Editing an antibody Fv against a CdiI immunity protein

The target is a CdiI immunity protein domain-containing protein from Pseudomonadaceae.

Target sequence: MGVLEVCLDVLEIRNWISEKLMLIRSDISKEAFSDISHYMTHGEYEMAFEYLLLEVMDLKLNEKFIDGEVVEIAVCLGLDRDYHYDENFWQRLSSIWGRILYEVAES

Starting VH and VL, each numbered sequentially: VH: EVQLVESGGGLVQPGGSLRLSCAASGFTINKYGIHWVRQAPGKGLEWVAYIFPYQGQTSYADSVKGRFTISADTSKNTAYLQMNSLRAEDTAVYYCAREQPSETRPYFFYLGYWGQGTLVTVSS VL: DIQMTQSPSSLSASVGDRVTITCRASQSVFLSLAWYQQKPGKAPKLLIYSAANLQSGVPSRFSGSRSGTDFTLTISSLQPEDFATYYCQQSVTPYPFTFGQGTKVEIK

In silico complex, binder last:
């Protein structure tokens, strides 16, 4: 019997991104909202999440988000290993909402 | 081997103070979150406090905030729980526990290592 | 703070029975849920992390599952060493960790 891994399903991820996009709609540009919405309607949730969180970090809206939720969604989407816009995405996200054990971070 | 040993428990009167120690071996406490969890006789587990010494982060349960202080001395590899203004409802076995990141998702933490506990009795 | 409500508070079962314990979170905790086993006079022992992942050394008769904010610990065939109290615990940062009130599993 191998290790059983559970991650959030696509519907939960989609609903979370939609809720957070609406939460910050008035804080982001019409272009950013339109681009993220486009990714959402085409099922590109990795792209939508990354763009959304880059906007949040750049606009310093970090406190509107719950640390463990942000990290969980990112990991479930594989964005701790693979990025679409910013090579430093995971490093930036984890420094804000994550906590990396000293030994783990240095390996 | 990872070990945690609590000490400093005992009998104390209401309003008194007591300092618990959590001596760690097999790892460096600076690099891990250390928690205190208590259990009143015949009752369930109650989380009390947390420290991540590497970044100096602390957090407390509302029931102890303002009365208890968690700290760490990395040179002694020991965490402490300073308990002031003690009340009868603080009577419990106090455990210290170390966070363990999940084996496959190192960004998520669970209490994988526990000490044997030390009894604190607050009574007139 | 996130409240964790366990049910039942206690149950009686025979060796070989399938045992199910549930835990409900007052708000979403995603997968940040662990199950612990505690025997009298002993410290708790981690059984399940991330809702469904078995900790190393835990028998495969233990399993965890999630449906929304409802979490279940299942023991597929109860063994004599499984009579204990079981706790769920959420670990969503930056919230204070909270435990369920526990479920005592007793021999029938």
């Amino acid at each position: 019997m191998g290790v059983l891994e559970v991650c959030l399903d696509v519907l939960e991820i989609r609903n979370w991104i939609s809720e957070k996009l609406m939460l910050i709609r008035s804080d982001i540009s019409k272009e950013a909202f339109s681009d993220i919405s486009h990714y959402m309607t085409h099922g590109e949730y990795e792209m939508a999440f990354e763009y959304l969180l880059l906007e949040v970090m750049d606009l310093k809206l970090n406190e509107k988000f719950i640390d463990g939720e942000v990290v969980e969604i990112a990991v479930c989407l594989g964005l701790d290993r693979d990025y679409h816009y910013d090579e430093n995405f995971w490093q930036r996200l984890s420094s804000i909402w994550g906590r990396i054990l000293y030994e783990v971070a240095e390996s | 081997e990872v070990q945690l040993v609590e000490s400093g428990g005992g009998l104390v009167q209401p309003g008194g103070s007591l300092r618990l120690s959590c001596a760690a071996s097999g790892f460096t406490i600076n690099k891990y979150g250390i928690h205190w969890v208590r259990q009143a006789p015949g009752k369930g587990l109650e989380w009390v406090a947390y420290i991540f010494p590497y970044q100096g982060q602390t957090s407390y349960a509302d029931s102890v905030k303002g009365r208890f202080t968690i700290s760490a001395d990395t040179s002694k590899n020991t965490a402490y729980l300073q308990m002031n203004s003690l009340r009868a409802e603080d009577t419990a076995v106090y455990y210290c526990a170390r966070e363990q990141p999940s084996e496959t998702r190192p960004y998520f933490f669970y209490l994988g290592y526990w000490g044997q506990g030390t009894l604190v009795t607050v009574s007139s | 703070d996130i409240q964790m409500t366990q049910s039942p508070s206690s149950l009686s079962a025979s060796v070989g029975d399938r045992v199910t314990i549930t835990c409900r979170a007052s708000q979403s905790v995603f997968l940040s849920l662990a199950w612990y086993q505690q025997k009298p006079g002993k410290a708790p022992k981690l059984l399940i992390y991330s809702a469904a992942n078995l900790q190393s050394g835990v028998p495969s008769r233990f399993s965890g599952s999630r449906s929304g904010t409802d979490f279940t610990l299942t023991i597929s065939s109860l063994q004599p060493e499984d009579f204990a109290t079981y706790y769920c615990q959420q670990s969503v940062t930056p919230y204070p960790f909270t435990f369920g009130q526990g479920t005592k599993v007793e021999i029938k």

All structures and effects described here are computed, not measured by experiment.

Q: In which direction does VH proline 101 to alanine shift predicted affinity?

A: Sharply downward. Pro101, in CDR-H3, rests against target Leu101, and the alanine variant cannot be placed reliably on the target. The proline ring may both supply nonpolar contact and shape the loop. The starting design remains the parent sequence, the best so far and the basis for the next step.

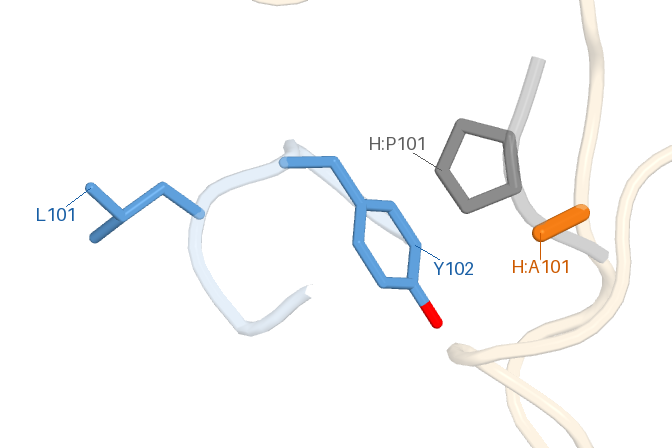
VH proline 101 to alanine near target Leu101 and Tyr102, with the old side chain gray, the new one orange and target residues blue. Dashes in these pictures mark polar contacts in a single prediction; the text counts only contacts that most of the models share.

Q: Does VH tyrosine 107 to phenylalanine reduce predicted binding?

A: Yes, greatly. Tyr107, in CDR-H3, lies against target Asp80, Trp90 and Ile100, while the variant has no dependable binding mode. Only a hydroxyl is removed, and these contacts do not explain so large a loss. Tyrosine stays.

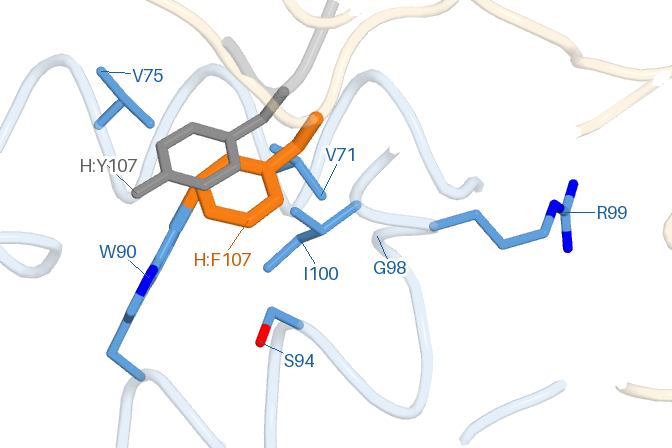
VH tyrosine 107 to phenylalanine near target Val75, Trp90 and Ile100.

Q: Does the variant with VH proline 101 to asparagine and VL phenylalanine 30 to tyrosine hold the target more tightly?

A: Seemingly not; its predicted grip loosens greatly. Phe30, in CDR-L1, covers target Leu8, Trp16, Glu69, Glu72 and Ile73. Both edits add polarity at largely nonpolar contacts, but the variant's placement is uncertain and neither can be blamed alone. Both are dropped.

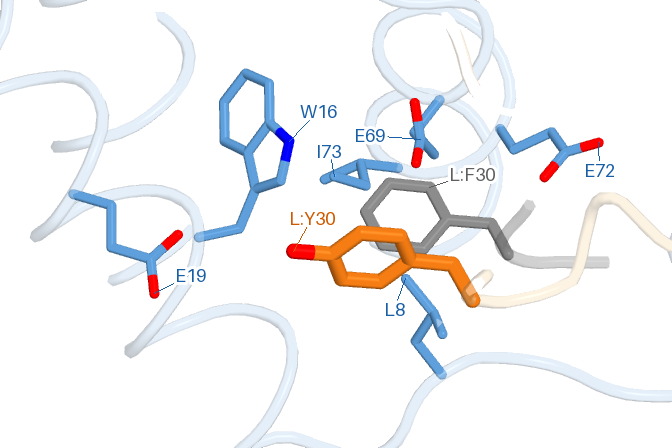
VL phenylalanine 30 to tyrosine near target Leu8, Trp16 and Ile73.

Q: Is pairing VH threonine 104 to aspartate with VL proline 94 to phenylalanine deleterious?

A: Yes, highly so in the prediction. Thr104, in CDR-H3, hydrogen-bonds to target Glu5, and Pro94, in CDR-L3, touches target Asp67. No trustworthy complex emerges. Aspartate could repel Glu5, and phenylalanine could reshape its loop. Neither is kept.

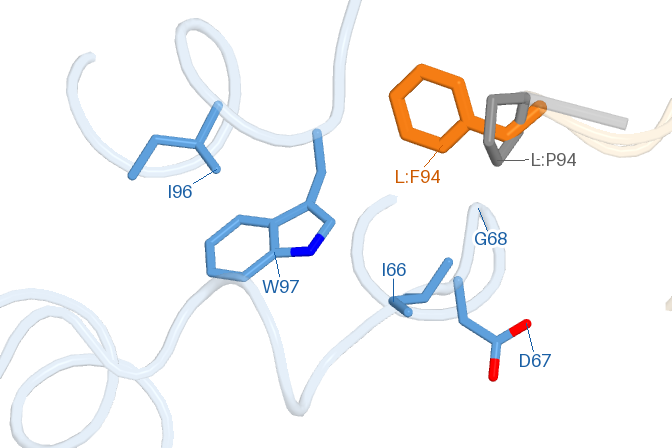
VL proline 94 to phenylalanine near target Ile66, Asp67 and Gly68.

Q: Does VL phenylalanine 30 to arginine disrupt association with the target?

A: Yes, modelled association is severely disrupted. Arginine might seem suited to target Glu69 and Glu72, yet the variant finds no convincing position. The ring's fit against target Leu8, Trp16 and Ile73 probably matters more than charge, and Phe30 stays.

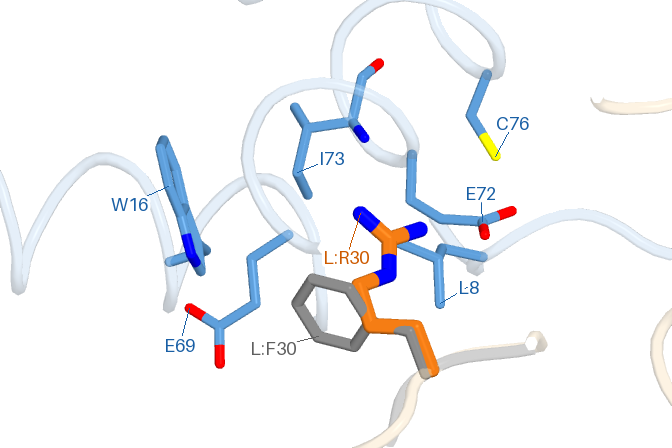
VL phenylalanine 30 to arginine, overlaid on the parent pose, near target Trp16, Glu69 and Glu72.

Q: Which way does affinity move with VH tyrosine 107 to phenylalanine plus VL leucine 31 to alanine?

A: It likely drops steeply. Leu31, in CDR-L1, contacts target Val6, Cys7 and Glu72, which alanine may be too short to reach. The complex is again uncertain. Since Phe107 already fares badly alone, this step says little about Leu31, and both edits are discarded.

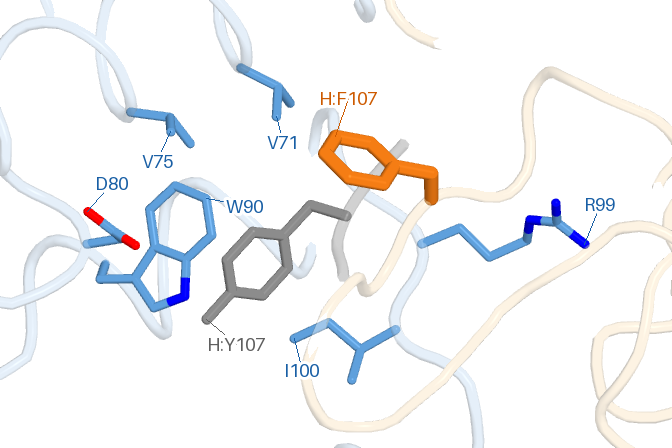
VH tyrosine 107 to phenylalanine, overlaid on the parent pose, near target Asp80, Trp90 and Ile100.

Q: Does VH tyrosine 50 to glutamate reduce binding?

A: Yes, a large reduction is predicted. Tyr50, in CDR-H2, both hydrogen-bonds to and lies against target Arg99. Glutamate offers a complementary charge but yields no reliable complex. Arg99 already pairs with VH Glu99, so a second acid may not repay the loss of the ring. The parent sequence stands.

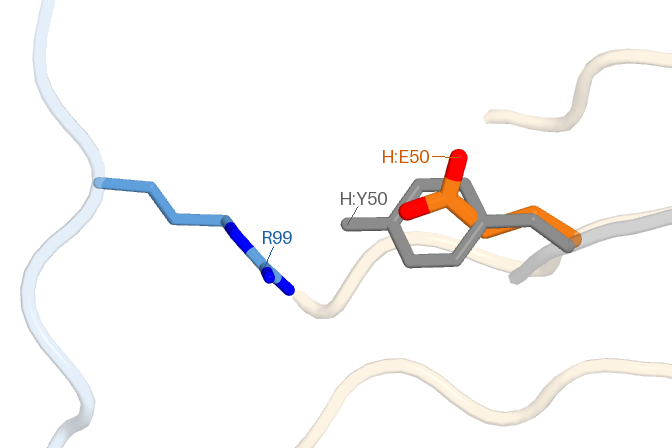
VH tyrosine 50 to glutamate, overlaid on the parent pose, near target Arg99.

Q: Do VH tyrosine 107 to tryptophan and VL serine 50 to arginine together tighten the hold?

A: Seemingly yes; predicted binding improves. Trp107 keeps contact with target Asp80 and Trp90, gives up Ile100, and adds a hydrogen bond to Asp80. In CDR-L2, Ser50 has no lasting contact, whereas the longer, positive Arg50 forms salt bridges with target Glu5 and Glu72. VH Arg105 switches from Glu72 to Asp80, ending up near the like charge of target Arg81. Either edit could drive the gain, and both enter the parent sequence.

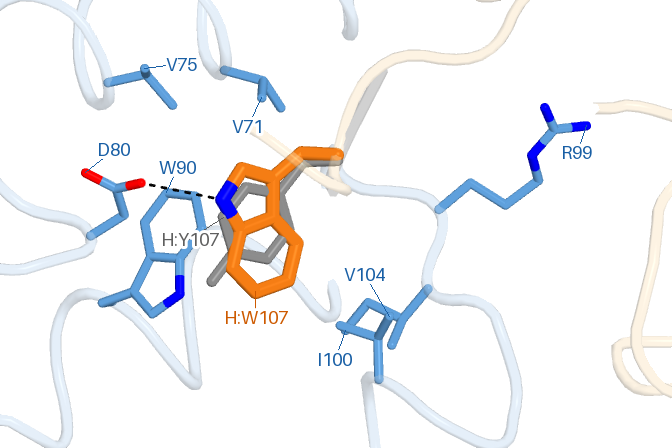
VH tyrosine 107 to tryptophan near target Val75, Asp80 and Trp90.

Q: Is VH phenylalanine 109 to leucine with VL arginine 50 to tyrosine deleterious?

A: Yes, the computed loss is large. Phe109, in CDR-H3, presses against target Arg99 and Leu101, and leucine lacks its flat face. Tyrosine cannot reproduce the salt bridges of Arg50. With no credible arrangement for the variant, either change may be responsible, and neither is retained.

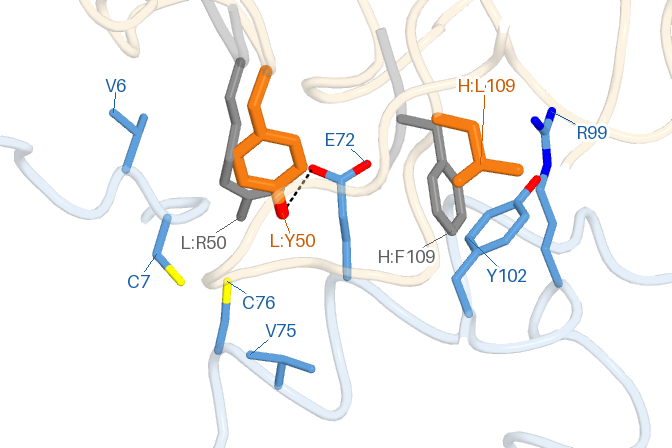
VL arginine 50 to tyrosine and VH phenylalanine 109 to leucine, with target Val6, Glu72 and Arg99.

Q: Do VH arginine 105 to tryptophan and VL tyrosine 49 to serine disrupt association?

A: Yes, severely, according to the prediction. Arg105, in CDR-H3, pairs with target Asp80 and touches Val75 and Arg81, while framework Tyr49 only grazes target Glu5. The variant's position is unresolved. Losing the salt bridge is a plausible cause, though Tyr49 might support nearby loops. Both edits are dropped.

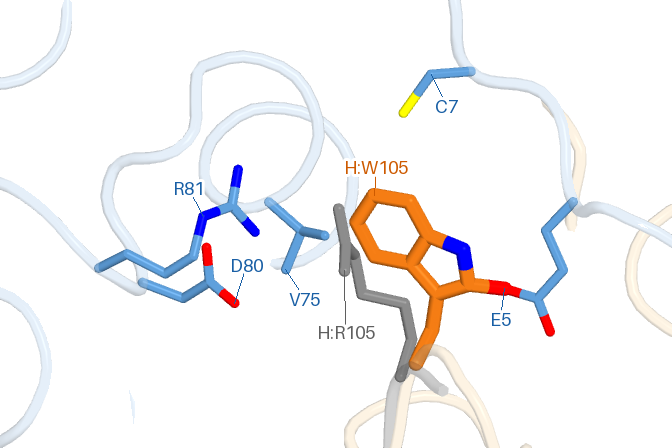
VH arginine 105 to tryptophan near target Val75, Asp80 and Arg81.

Q: How does affinity shift with VH arginine 105 to leucine and VH phenylalanine 109 to isoleucine?

A: It likely falls a long way. Leucine cannot pair with target Asp80, isoleucine offers no ring to target Arg99 and Leu101, and no dependable complex results. Both original residues stay, although neither has been tested alone.

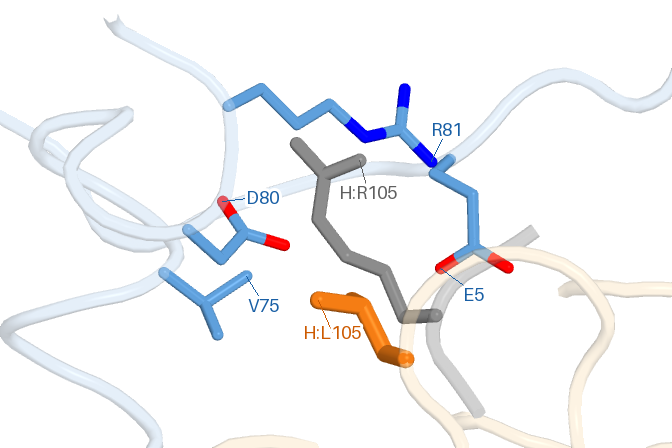
VH arginine 105 to leucine, overlaid on the parent pose, near target Val75, Asp80 and Arg81.

Q: Does VH threonine 104 to aspartate, on its own, reduce binding?

A: Yes, predicted binding falls sharply. Thr104 now hydrogen-bonds to target Glu5 and makes a backbone hydrogen bond with target Arg81. The variant cannot be positioned with confidence, plausibly because aspartate sets a negative charge beside Glu5. Threonine remains.

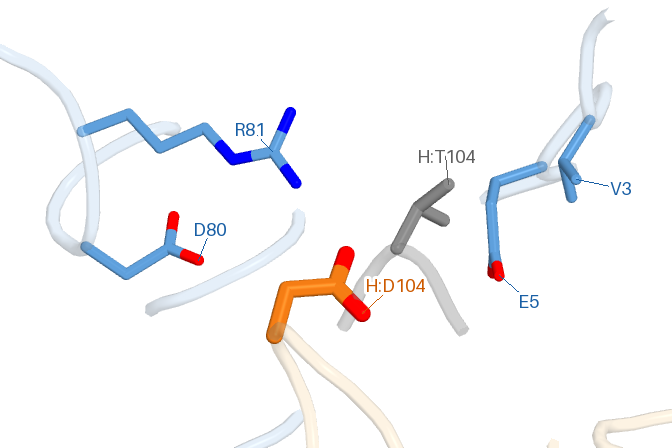
VH threonine 104 to aspartate, overlaid on the parent pose, near target Glu5, Asp80 and Arg81.

Q: Does the variant with VH tyrosine 32 to asparagine and VH proline 101 to phenylalanine grip more tightly?

A: Seemingly not; its modelled grip loosens. Tyr32, in CDR-H1, only brushes target Glu103 by now, and asparagine makes no persistent contact. Phe101 still meets target Leu101, but VH Phe109 loses its own contact there. The larger ring may crowd this spot, though the edits are not separated. Neither is kept.

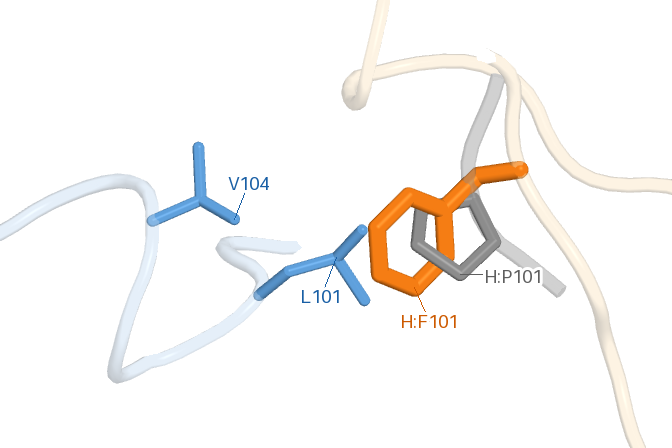
VH proline 101 to phenylalanine near target Leu101 and Val104.

Q: Is VL valine 92 to leucine deleterious?

A: No, it is predicted to be advantageous. Val92, in CDR-L3, scarcely reaches target Ile66 and Gly68, whereas leucine settles against both and against Glu69. The longer nonpolar side chain probably fills a gap. Leu92 joins the parent sequence.

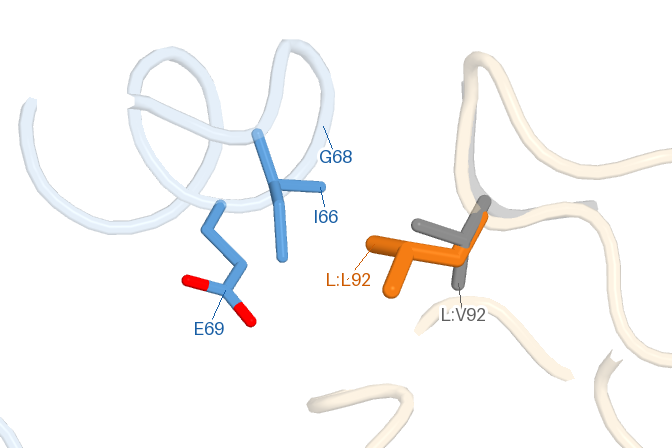
VL valine 92 to leucine near target Ile66, Gly68 and Glu69.

Q: Do VH tyrosine 32 to phenylalanine and VL alanine 52 to leucine disrupt association?

A: No, computed association is about the same. Neither ring at VH 32 holds a steady target contact. In CDR-L2, leucine touches target Val6 just as alanine does, while VH Thr104 loses contact with target Glu5. The added bulk finds no new partner, and the parent sequence is unchanged.

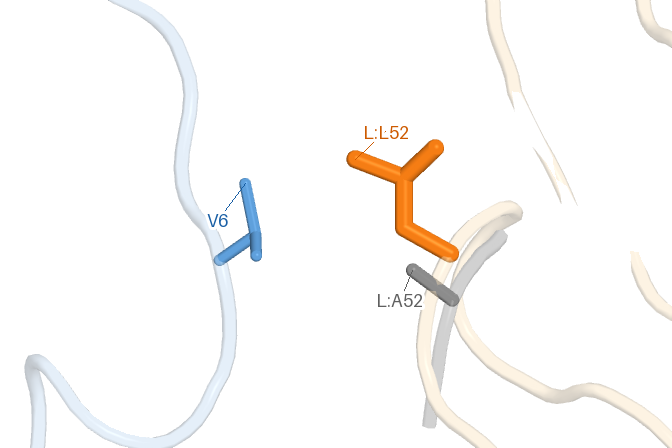
VL alanine 52 to leucine near target Val6.

Q: In which direction does VH tryptophan 107 to isoleucine shift affinity?

A: Neither; affinity is likely about unchanged. Isoleucine keeps target Trp90 and gains Val71, but loses Val75 and Asp80, including the hydrogen bond. VH Pro101 regains target Leu101, while VH Thr104, VL Phe30 and VL Leu92 lose contact with target Glu5, Ile73 and Ile66, respectively. Neither a ring nor that hydrogen bond appears essential in this parent sequence. Trp107 stays.

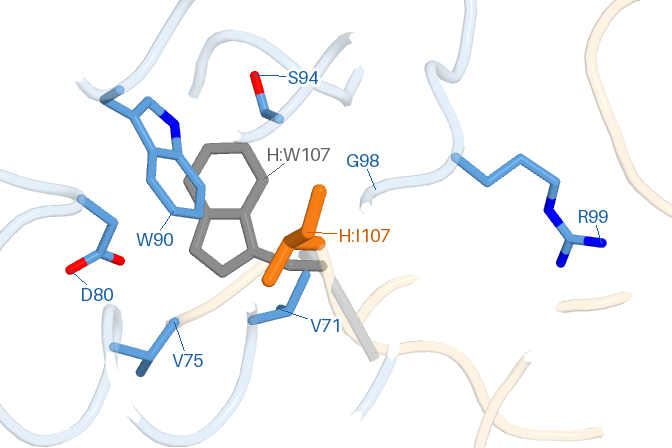
VH tryptophan 107 to isoleucine near target Val71, Asp80 and Trp90.

Q: Do VL asparagine 53 to leucine and VL phenylalanine 97 to tryptophan reduce binding?

A: No, they increase predicted binding. In CDR-L2, position 53 trades contact with target Glu5 for nonpolar Leu4 and Val6, which suit leucine. Position 97, in CDR-L3, has no stable target contact either way. Target Glu5 switches its salt bridge from VL Arg50 to VH Arg105, and VL Ala52 leaves Val6. VL Thr93 gains contact with target Asp67 but loses one hydrogen bond to Gly68. Leu53 offers the more direct explanation, though Trp97 could act indirectly. Both are carried forward.

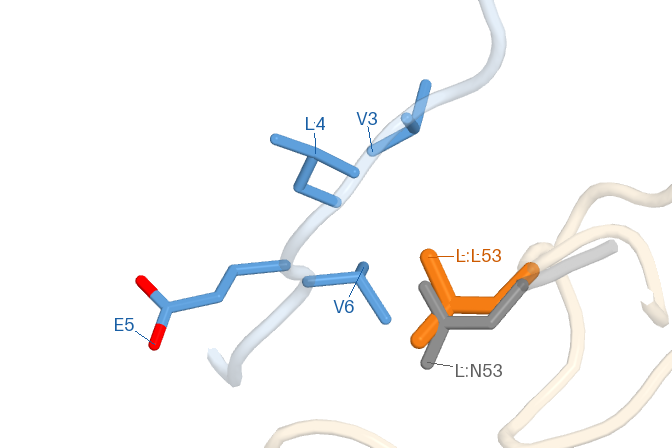
VL asparagine 53 to leucine near target Leu4, Glu5 and Val6.

Q: Does the variant with VH tyrosine 54 to tryptophan and VL tyrosine 95 to phenylalanine hold on more tightly?

A: Seemingly not; its predicted grip stays similar. Trp54, in CDR-H2, meets target Tyr102 and Ala105 as tyrosine does, while Phe95, in CDR-L3, loses target Ile66. Nearby contacts reshuffle, with VH Tyr50 replacing VH Phe52 against target Arg99. Neither edit is adopted.

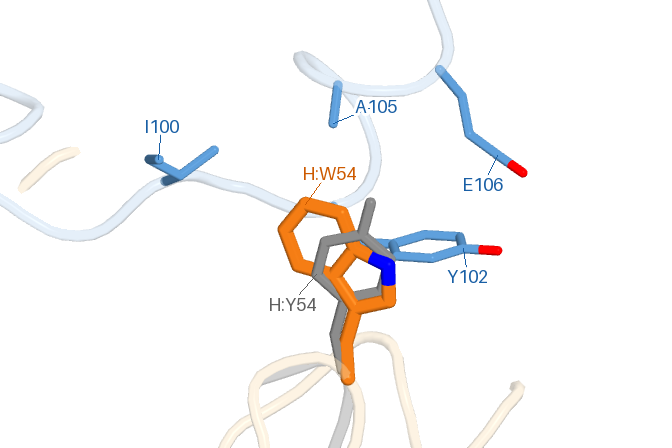
VH tyrosine 54 to tryptophan near target Tyr102 and Ala105.

The best design overall carries VH Trp107 and VL Arg50, Leu53, Leu92 and Trp97. It is predicted to bind far better than the start, with a confidently modelled interface.

Final sequence: VH: EVQLVESGGGLVQPGGSLRLSCAASGFTINKYGIHWVRQAPGKGLEWVAYIFPYQGQTSYADSVKGRFTISADTSKNTAYLQMNSLRAEDTAVYYCAREQPSETRPWFFYLGYWGQGTLVTVSS VL: DIQMTQSPSSLSASVGDRVTITCRASQSVFLSLAWYQQKPGKAPKLLIYRAALLQSGVPSRFSGSRSGTDFTLTISSLQPEDFATYYCQQSLTPYPWTFGQGTKVEIK

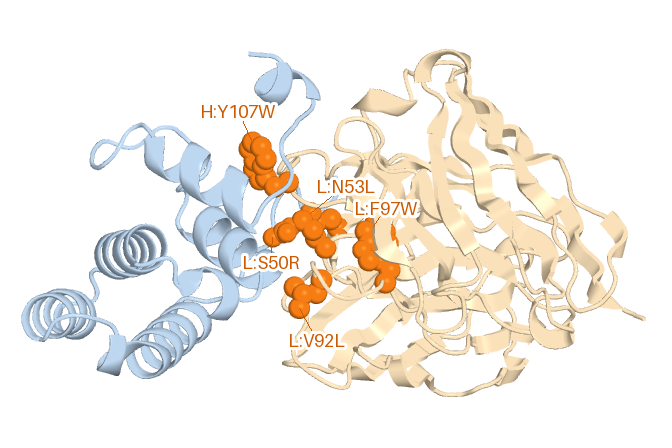
The final complex, with the target pale blue, the binder pale orange and the changed side chains as orange spheres.

Against this target, the predictions favor nonpolar packing bordered by well-placed charges. VL Phe30 covers target Leu8, Trp16 and Ile73, and VH Phe108 covers target Val71 and Val75. VH 107 takes tryptophan or isoleucine against target Trp90. Leucines suit VL 92, beside target Ile66, and probably VL 31 and 53, beside target Val6. Target Arg99 is held by the rings of VH Tyr50, Phe52 and Phe109 and by the acid of VH Glu99, while VH 54 presents a ring to target Tyr102. Arginines at VH 105, VL 50 and VL 66 meet target Glu5 and Asp80, Glu72, and Glu12, respectively.

The predictions argue against replacing VH Pro101, putting aspartate at VH 104 or phenylalanine at VH 107, and trading the rings at VL 30 or VH 50 for charges, even when an opposite charge lies nearby.